Side-chain changes in a nanobody designed against a DUF6894 protein

The target is a DUF6894 domain-containing protein from Alphaproteobacteria, possibly a single domain of it: MPHFYFHIFNDQDTIDREGLELPDFAAARKTAVSEARILAGESIRRGHLNLGHRIDIEDDAGKITPVAFRDAFTIEG

The starting binder is a nanobody of 116 residues: QVQLQESGGGLVQAGGSLRLSCAASGNIFGISPVGWYRQAPGKEREFVAGIFLRITYYADSVKGRFTISRDNAKNTVYLQMNSLKPEDTAVYYCAAENVLTDDTYWGQGTQVTVSS

Structure prediction before any mutation:
Amino acid sequence: MPHFYFHIFNDQDTIDREGLELPDFAAARKTAVSEARILAGESIRRGHLNLGHRIDIEDDAGKITPVAFRDAFTIEG
Amino acid sequence: QVQLQESGGGLVQAGGSLRLSCAASGNIFGISPVGWYRQAPGKEREFVAGIFLRITYYADSVKGRFTISRDNAKNTVYLQMNSLKPEDTAVYYCAAENVLTDDTYWGQGTQVTVSS
């Protein structure tokens, strides 16, 4: 089962040295989107949101795919 | 198929400490947001603390007093509750969401009672 790392870049950098075994990249992206939504919600409760914050998914080959907070949810207004 | 079981509740005097445990019957906690929620009589269930991808989250009312942690080898999540107040009296629930399947699992709850 492929191994993925989730590096979080918000107000501080959190480098994932443990990772998770997930069946494919779609599962990894779903995982990153879930965490980004939680983090964005916490930031909103503090009165701010930086849509440029992101989670980088690193796969076994070292390929990095960013998931920006702006891509984790929709905004309507 | 995954079952969550809370333990560690009880009666404690104000200022005391308790540690709650949430054990899963399956290997779910590595890939799941896990949270503690509580419900006092006459109130809605409220979030207490959560852990996902090594990041911990706390309600403002418990910051500095409660600590959530995870032991993946035991497939268990803990809530260390210090400096307990009568206002912390509630049934405490553990919940986990498998983000891959959107399944949500709840424990049956454990009573925490803090006396003056």

Numbering runs sequentially along each chain and follows no antibody scheme. All structures and changes in binding described here are predictions, not measurements.

The site is largely a helical face of the target, from A27 to R46, with neighbouring strand and loop residues. Along it, hydrophobic I38 and L39 lie among charged K30, E35, E42, R45 and R46. At the start, the binder's CDR1 reaches target L20 and I38, its CDR2 spans the helix and the region around target D16, and its CDR3 sits by target K30.

Trial 1. F52Y and Y57N, both in the binder's CDR2, send predicted binding far below that of the starting design. F52 originally rests against target S34, E35 and I38, while Y57 hydrogen-bonds to E35 and covers I38, L39 and E42. The edited binder cannot be placed reliably. Losing the ring at 57 may matter, but the pair does not separate the effects.

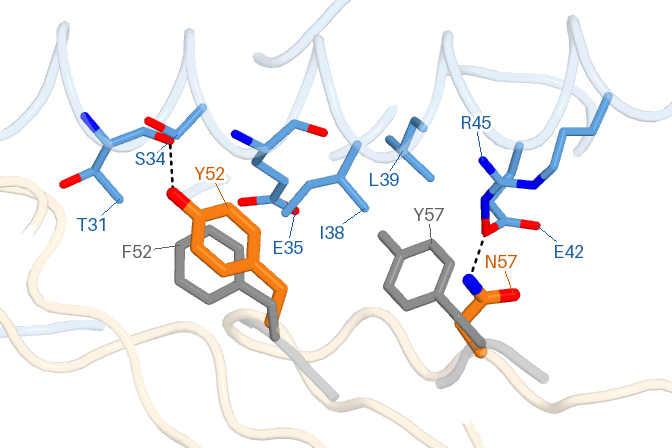
Binder edits F52Y and Y57N beside target E35, I38 and E42, with old side chains in gray, new ones in orange and target residues in blue. In every panel, a dashed line is a polar contact in that particular model; some don't hold up in repeat predictions, and the text doesn't count them.

Trial 2. With F52Y alone, predicted binding is worse than that of the starting design. The tyrosine keeps the phenylalanine's neighbours and adds a hydrogen bond to the backbone of target T31. However, binder L53 leaves target L20, binder I55 leaves target T14, and binder Y57 loses its bond to target E35. Accommodating the hydroxyl seems to disturb the loop.

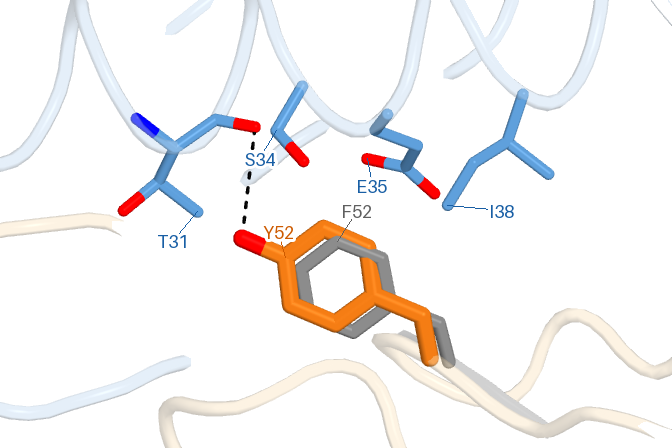
Binder edit F52Y with target T31, S34, E35 and I38.

Trial 3. After I31F and L53F, modelled affinity is reduced. Binder position 31, in CDR1, shifts from target L20 to L22. Leucine 53 lies among target F6, L20, T31 and E35, whereas phenylalanine meets only D16 and L20. Binder Y57 also loses its hold on target E35 and L39, so the bulkier pair may fit less snugly.

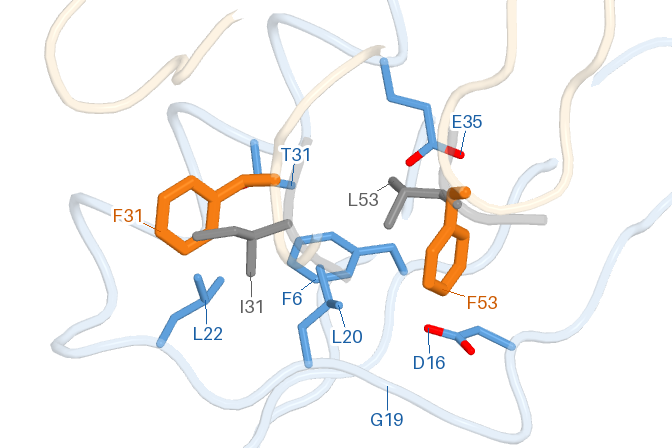
Binder edits L53F and I31F near target F6, D16, L20 and L22.

Trial 4. Carrying L53E and V99Q, the modelled complex appears less stable than the starting one. Its arrangement is too uncertain to assign contacts. Glutamate would put a charge in leucine's partly hydrophobic surroundings, close to the target's own E35. Glutamine replaces a CDR3 valine that touches target S34 and makes a backbone hydrogen bond with target K30. Either could be responsible.

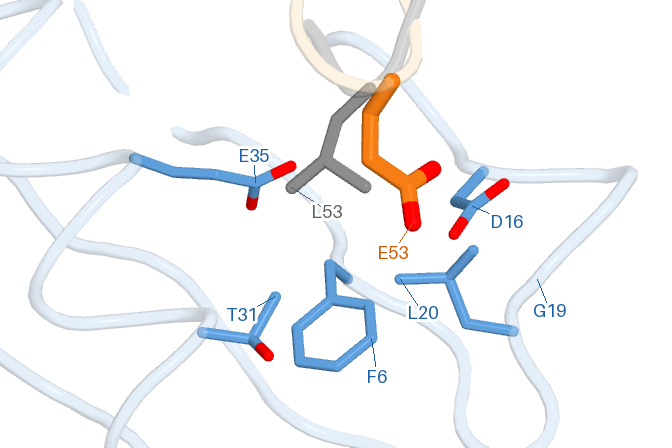
Binder edit L53E with target F6, L20, T31 and E35.

Trial 5. R54D with Y58F is predicted to bind far more loosely, and yields no dependable model of the complex. Binder R54 forms a salt bridge with target D16, which aspartate would turn into a meeting of like charges. Binder Y58 has no steady target contact, making the charge reversal the likelier cause, though it is not isolated.

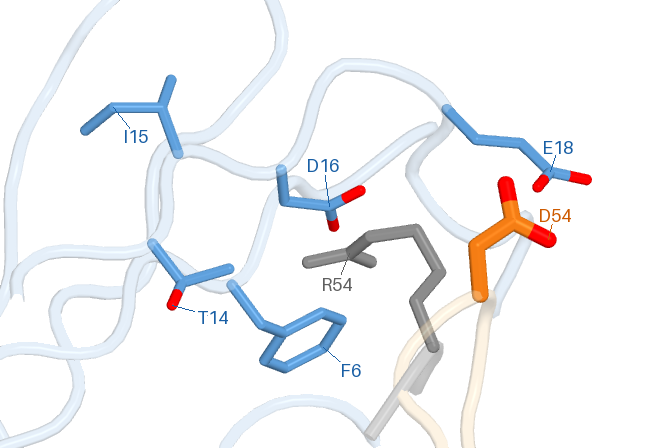
Binder edit R54D with target T14, D16 and E18.

Trial 6. Y57R and V99I bring a decrease in predicted binding. Arginine stays against target I38 and forms a salt bridge with E42, but it gives up the tyrosine's contacts with E35 and L39 and approaches the positive R45. Isoleucine 99 touches target T31 and S34 without the backbone bond to target K30. The new salt bridge apparently does not cover these costs.

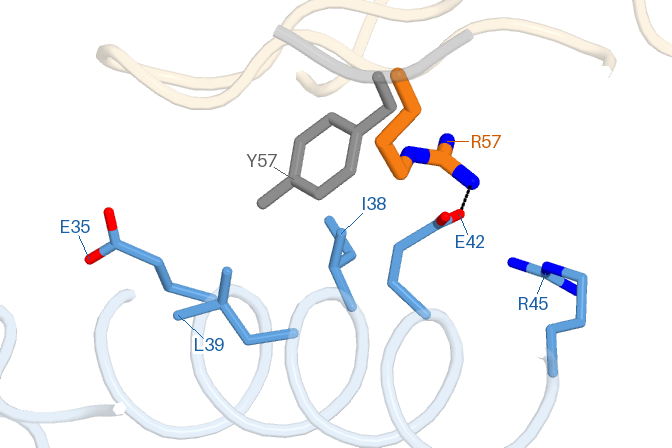
Binder edit Y57R with target I38, E42 and R45.

Trial 7. V99D sends computed binding sharply down, leaving no reliable placement of the binder. An acid near target K30 might seem attractive, but valine's bond to that residue involves the backbone, and its side chain lies against target S34. Aspartate may be costly to shield from water there.

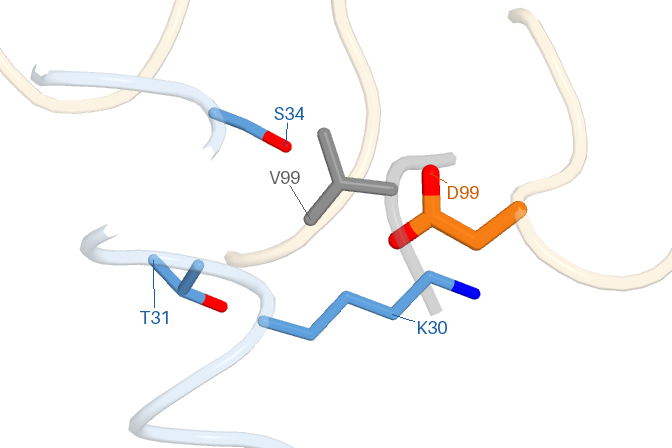
Binder edit V99D with target K30, T31 and S34.

Trial 8. Predicted binding after F52L and Y57H is far worse than that of the starting design. The new contacts cannot be read with confidence. Both edits shrink aromatic side chains that meet target I38, and histidine is also more polar, so the pair plausibly leaves the helix poorly covered.

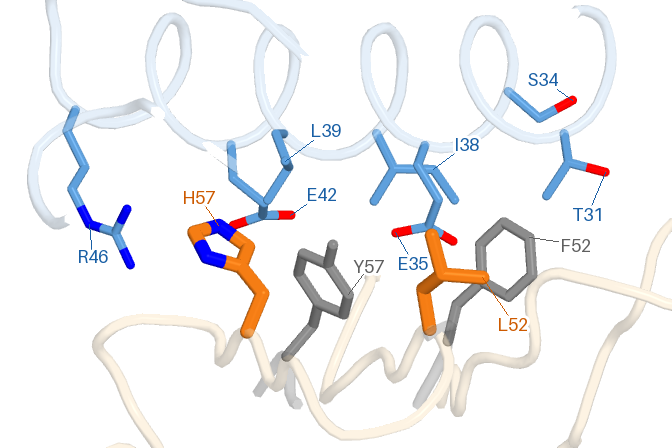
Binder edits Y57H and F52L with target E35, I38, L39 and E42.

Trial 9. With F52Y and V99I, expected affinity is reduced. Tyrosine 52 retains target S34, E35 and I38, this time without a hydrogen bond. Isoleucine 99 leans on target K30 and T31 but again lacks the backbone bond. Binder I55 moves toward target E35 and L39, while binder L53 loses target F6 and T31. Nothing suggests that V99I rescues the tyrosine.

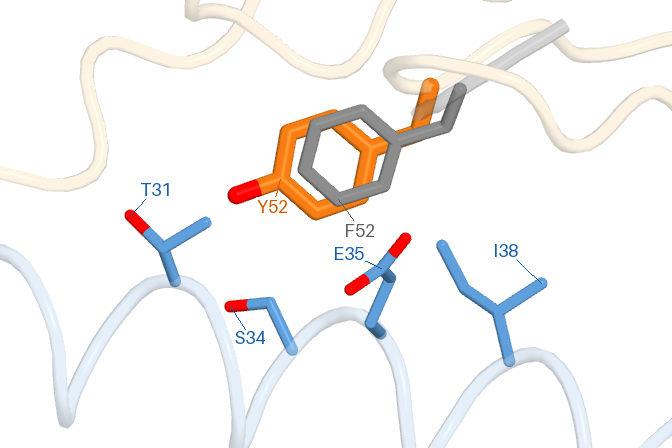
Binder edit F52Y with target T31, S34, E35 and I38.

Trial 10. Carrying L100I and D102E in CDR3, the modelled complex appears about as stable as the starting one, which is retained. Isoleucine reproduces the leucine's contact with target A27 and its backbone bond to target K30. Glutamate drops the aspartate's salt bridge to that lysine, suggesting that this bridge contributes little.

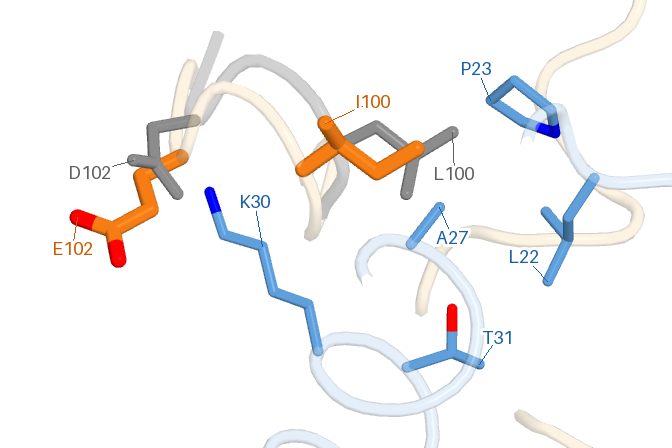
Binder edits L100I and D102E with target A27, K30 and T31.

Trial 11. I31L with L53F is predicted to be far looser than the starting design. Both original residues touch target L20, and no trustworthy arrangement emerges for their replacements. The shared L53F in this trial and trial 3 hints that a ring fits poorly at 53, although position 31 changes in both.

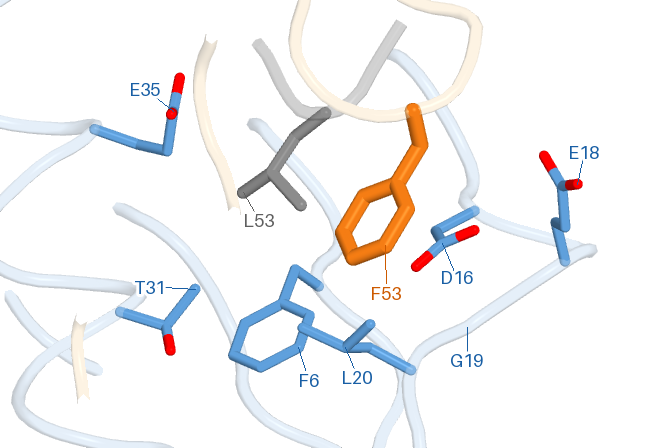
Binder edit L53F with target F6, L20, T31 and E35.

Trial 12. P33E, in CDR1, gives an increase in predicted binding, and this becomes the best design so far. Glutamate touches target I38, as proline does, and forms no salt bridge. Binder I55 gains target E35 and L39, while binder I31 and L53 withdraw from target L20. Removing proline's backbone constraint may let the loops resettle, but the contacts alone do not explain the gain.

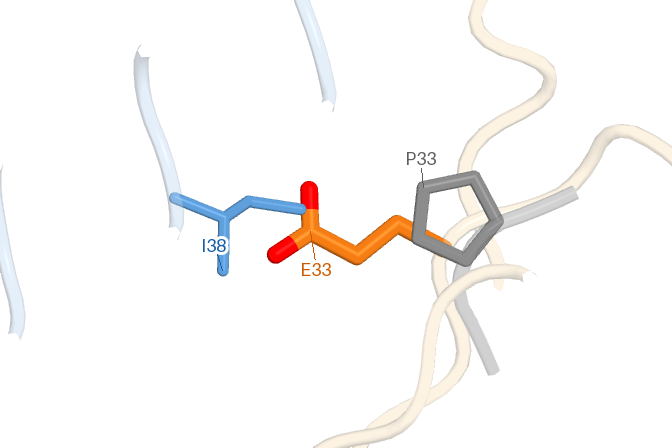
Binder edit P33E with target I38.

Trial 13. E33H and I55V take predicted binding below that of the best design so far. Histidine still meets target I38. Valine keeps target E35 and L39 but, being a carbon shorter than isoleucine, no longer reaches target I8. That lost hydrophobic contact is a plausible cause, although the histidine may contribute and other contacts shift too.

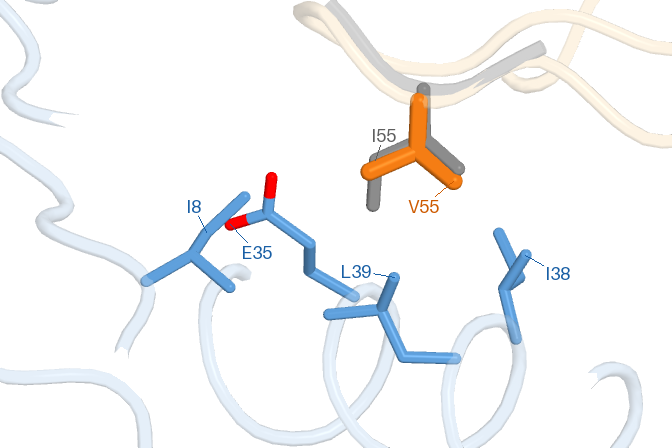
Binder edit I55V with target I8, E35 and L39.

Trial 14. After F52Y, now on the P33E background, predicted binding is worse than that of the best design so far. The phenylalanine's side-chain contact with target T31 is exchanged for a hydrogen bond to its backbone, and binder K63 approaches the like-charged target R45. As in trial 2, the extra bond does not appear to repay accommodating a hydroxyl.

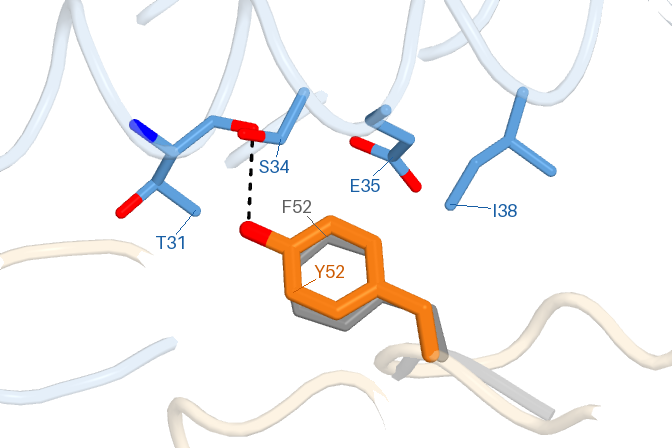
Binder edit F52Y with target T31, S34, E35 and I38.

Trial 15. After Y57G, modelled affinity is greatly reduced. In the best design so far, the tyrosine lies across target I38 and E42, whereas glycine makes no steady contact. Binder I55 picks up I38, evidently without compensating. This single edit points to the importance of the ring, though glycine may also loosen the backbone.

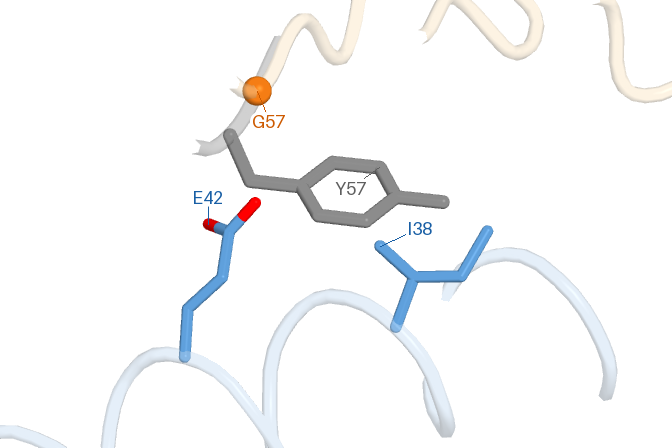
Binder edit Y57G with target I38 and E42.

Trial 16. Carrying G30K and E33I, the modelled complex appears more stable than the best design so far, and both CDR1 edits are carried forward. Binder G30 only grazes target L20, but lysine lies against it, presumably through its long hydrocarbon stem. Isoleucine 33 offers target I38 a hydrophobic partner in place of an acid. Both changes make chemical sense, and neither can be credited alone.

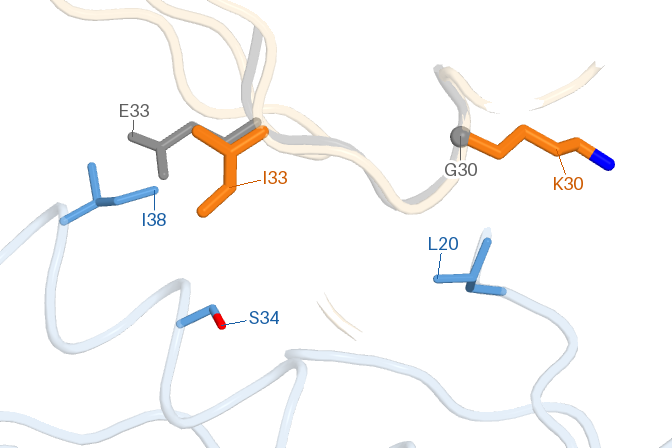
Binder edits E33I and G30K with target L20, S34 and I38.

Trial 17. Y57E is predicted to be looser than the best design so far. Glutamate forms a salt bridge with target R45, but sits near the negative E42 and abandons I38. It mirrors the arginine of trial 6: with opposite charges adjacent on the target, either charge on the binder finds a repulsive neighbour along with its partner.

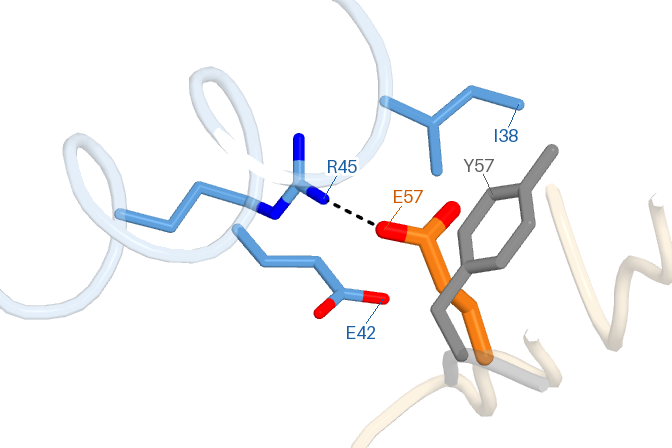
Binder edit Y57E with target I38, E42 and R45.

Trial 18. Y58F makes essentially no change to predicted binding and is not adopted. The tyrosine only brushes target E42 and R45, and phenylalanine brushes R45, so the hydroxyl seems dispensable. This supports R54D as the cause of the loss in trial 5.

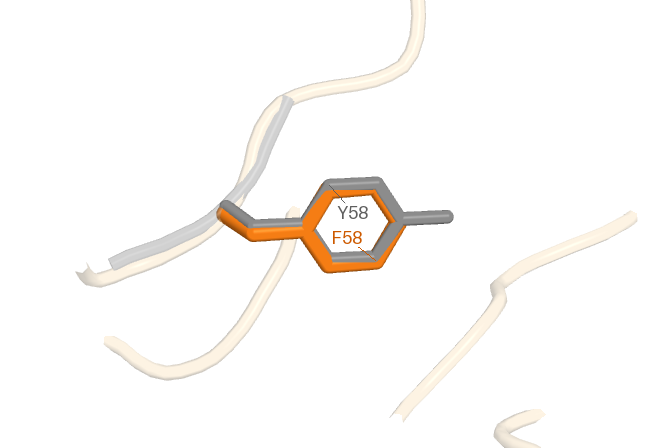
Binder edit Y58F, with no target residue close enough to be drawn.

The best design overall comes from trial 16 and differs from the start by G30K and P33I. Its predicted binding is far better than that of the start, although the modelled interface is only moderately confident.

Its sequence is: QVQLQESGGGLVQAGGSLRLSCAASGNIFKISIVGWYRQAPGKEREFVAGIFLRITYYADSVKGRFTISRDNAKNTVYLQMNSLKPEDTAVYYCAAENVLTDDTYWGQGTQVTVSS

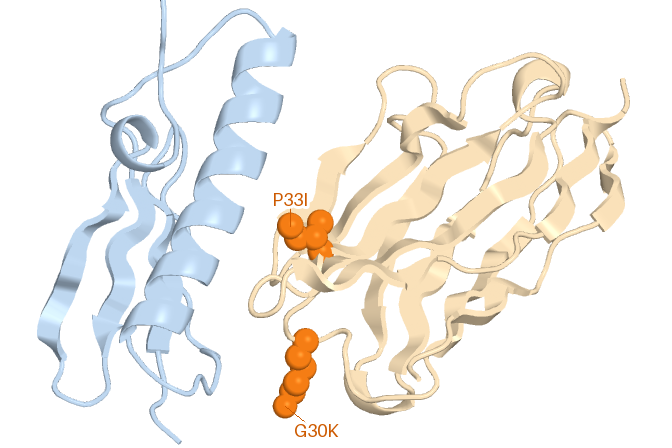
The final complex, with the target in pale blue, the binder in pale orange and the side chains that differ from the start as orange spheres.

The predictions favor a binder that covers the hydrophobic patch around target I38. In CDR2, this means phenylalanine at 52 against target T31, S34, E35 and I38, isoleucine at 55 reaching target I8 and L39, and tyrosine at 57 across target I38 and E42. In CDR1, they favor isoleucine at 33 against target I38, together with lysine at 30 against target L20. At the edges, binder L100 touches target A27 and keeps a backbone bond to target K30, a role isoleucine also fills, and framework D60 pairs with target R45.

The predictions argue against a hydroxyl at binder position 52, a small or charged residue at 57, and an acid at 99. Less directly, they disfavor an acid at 54 and a ring or an acid at 53. Against this target, a new hydrogen bond or salt bridge is not expected to help when it comes at the expense of close hydrophobic fit.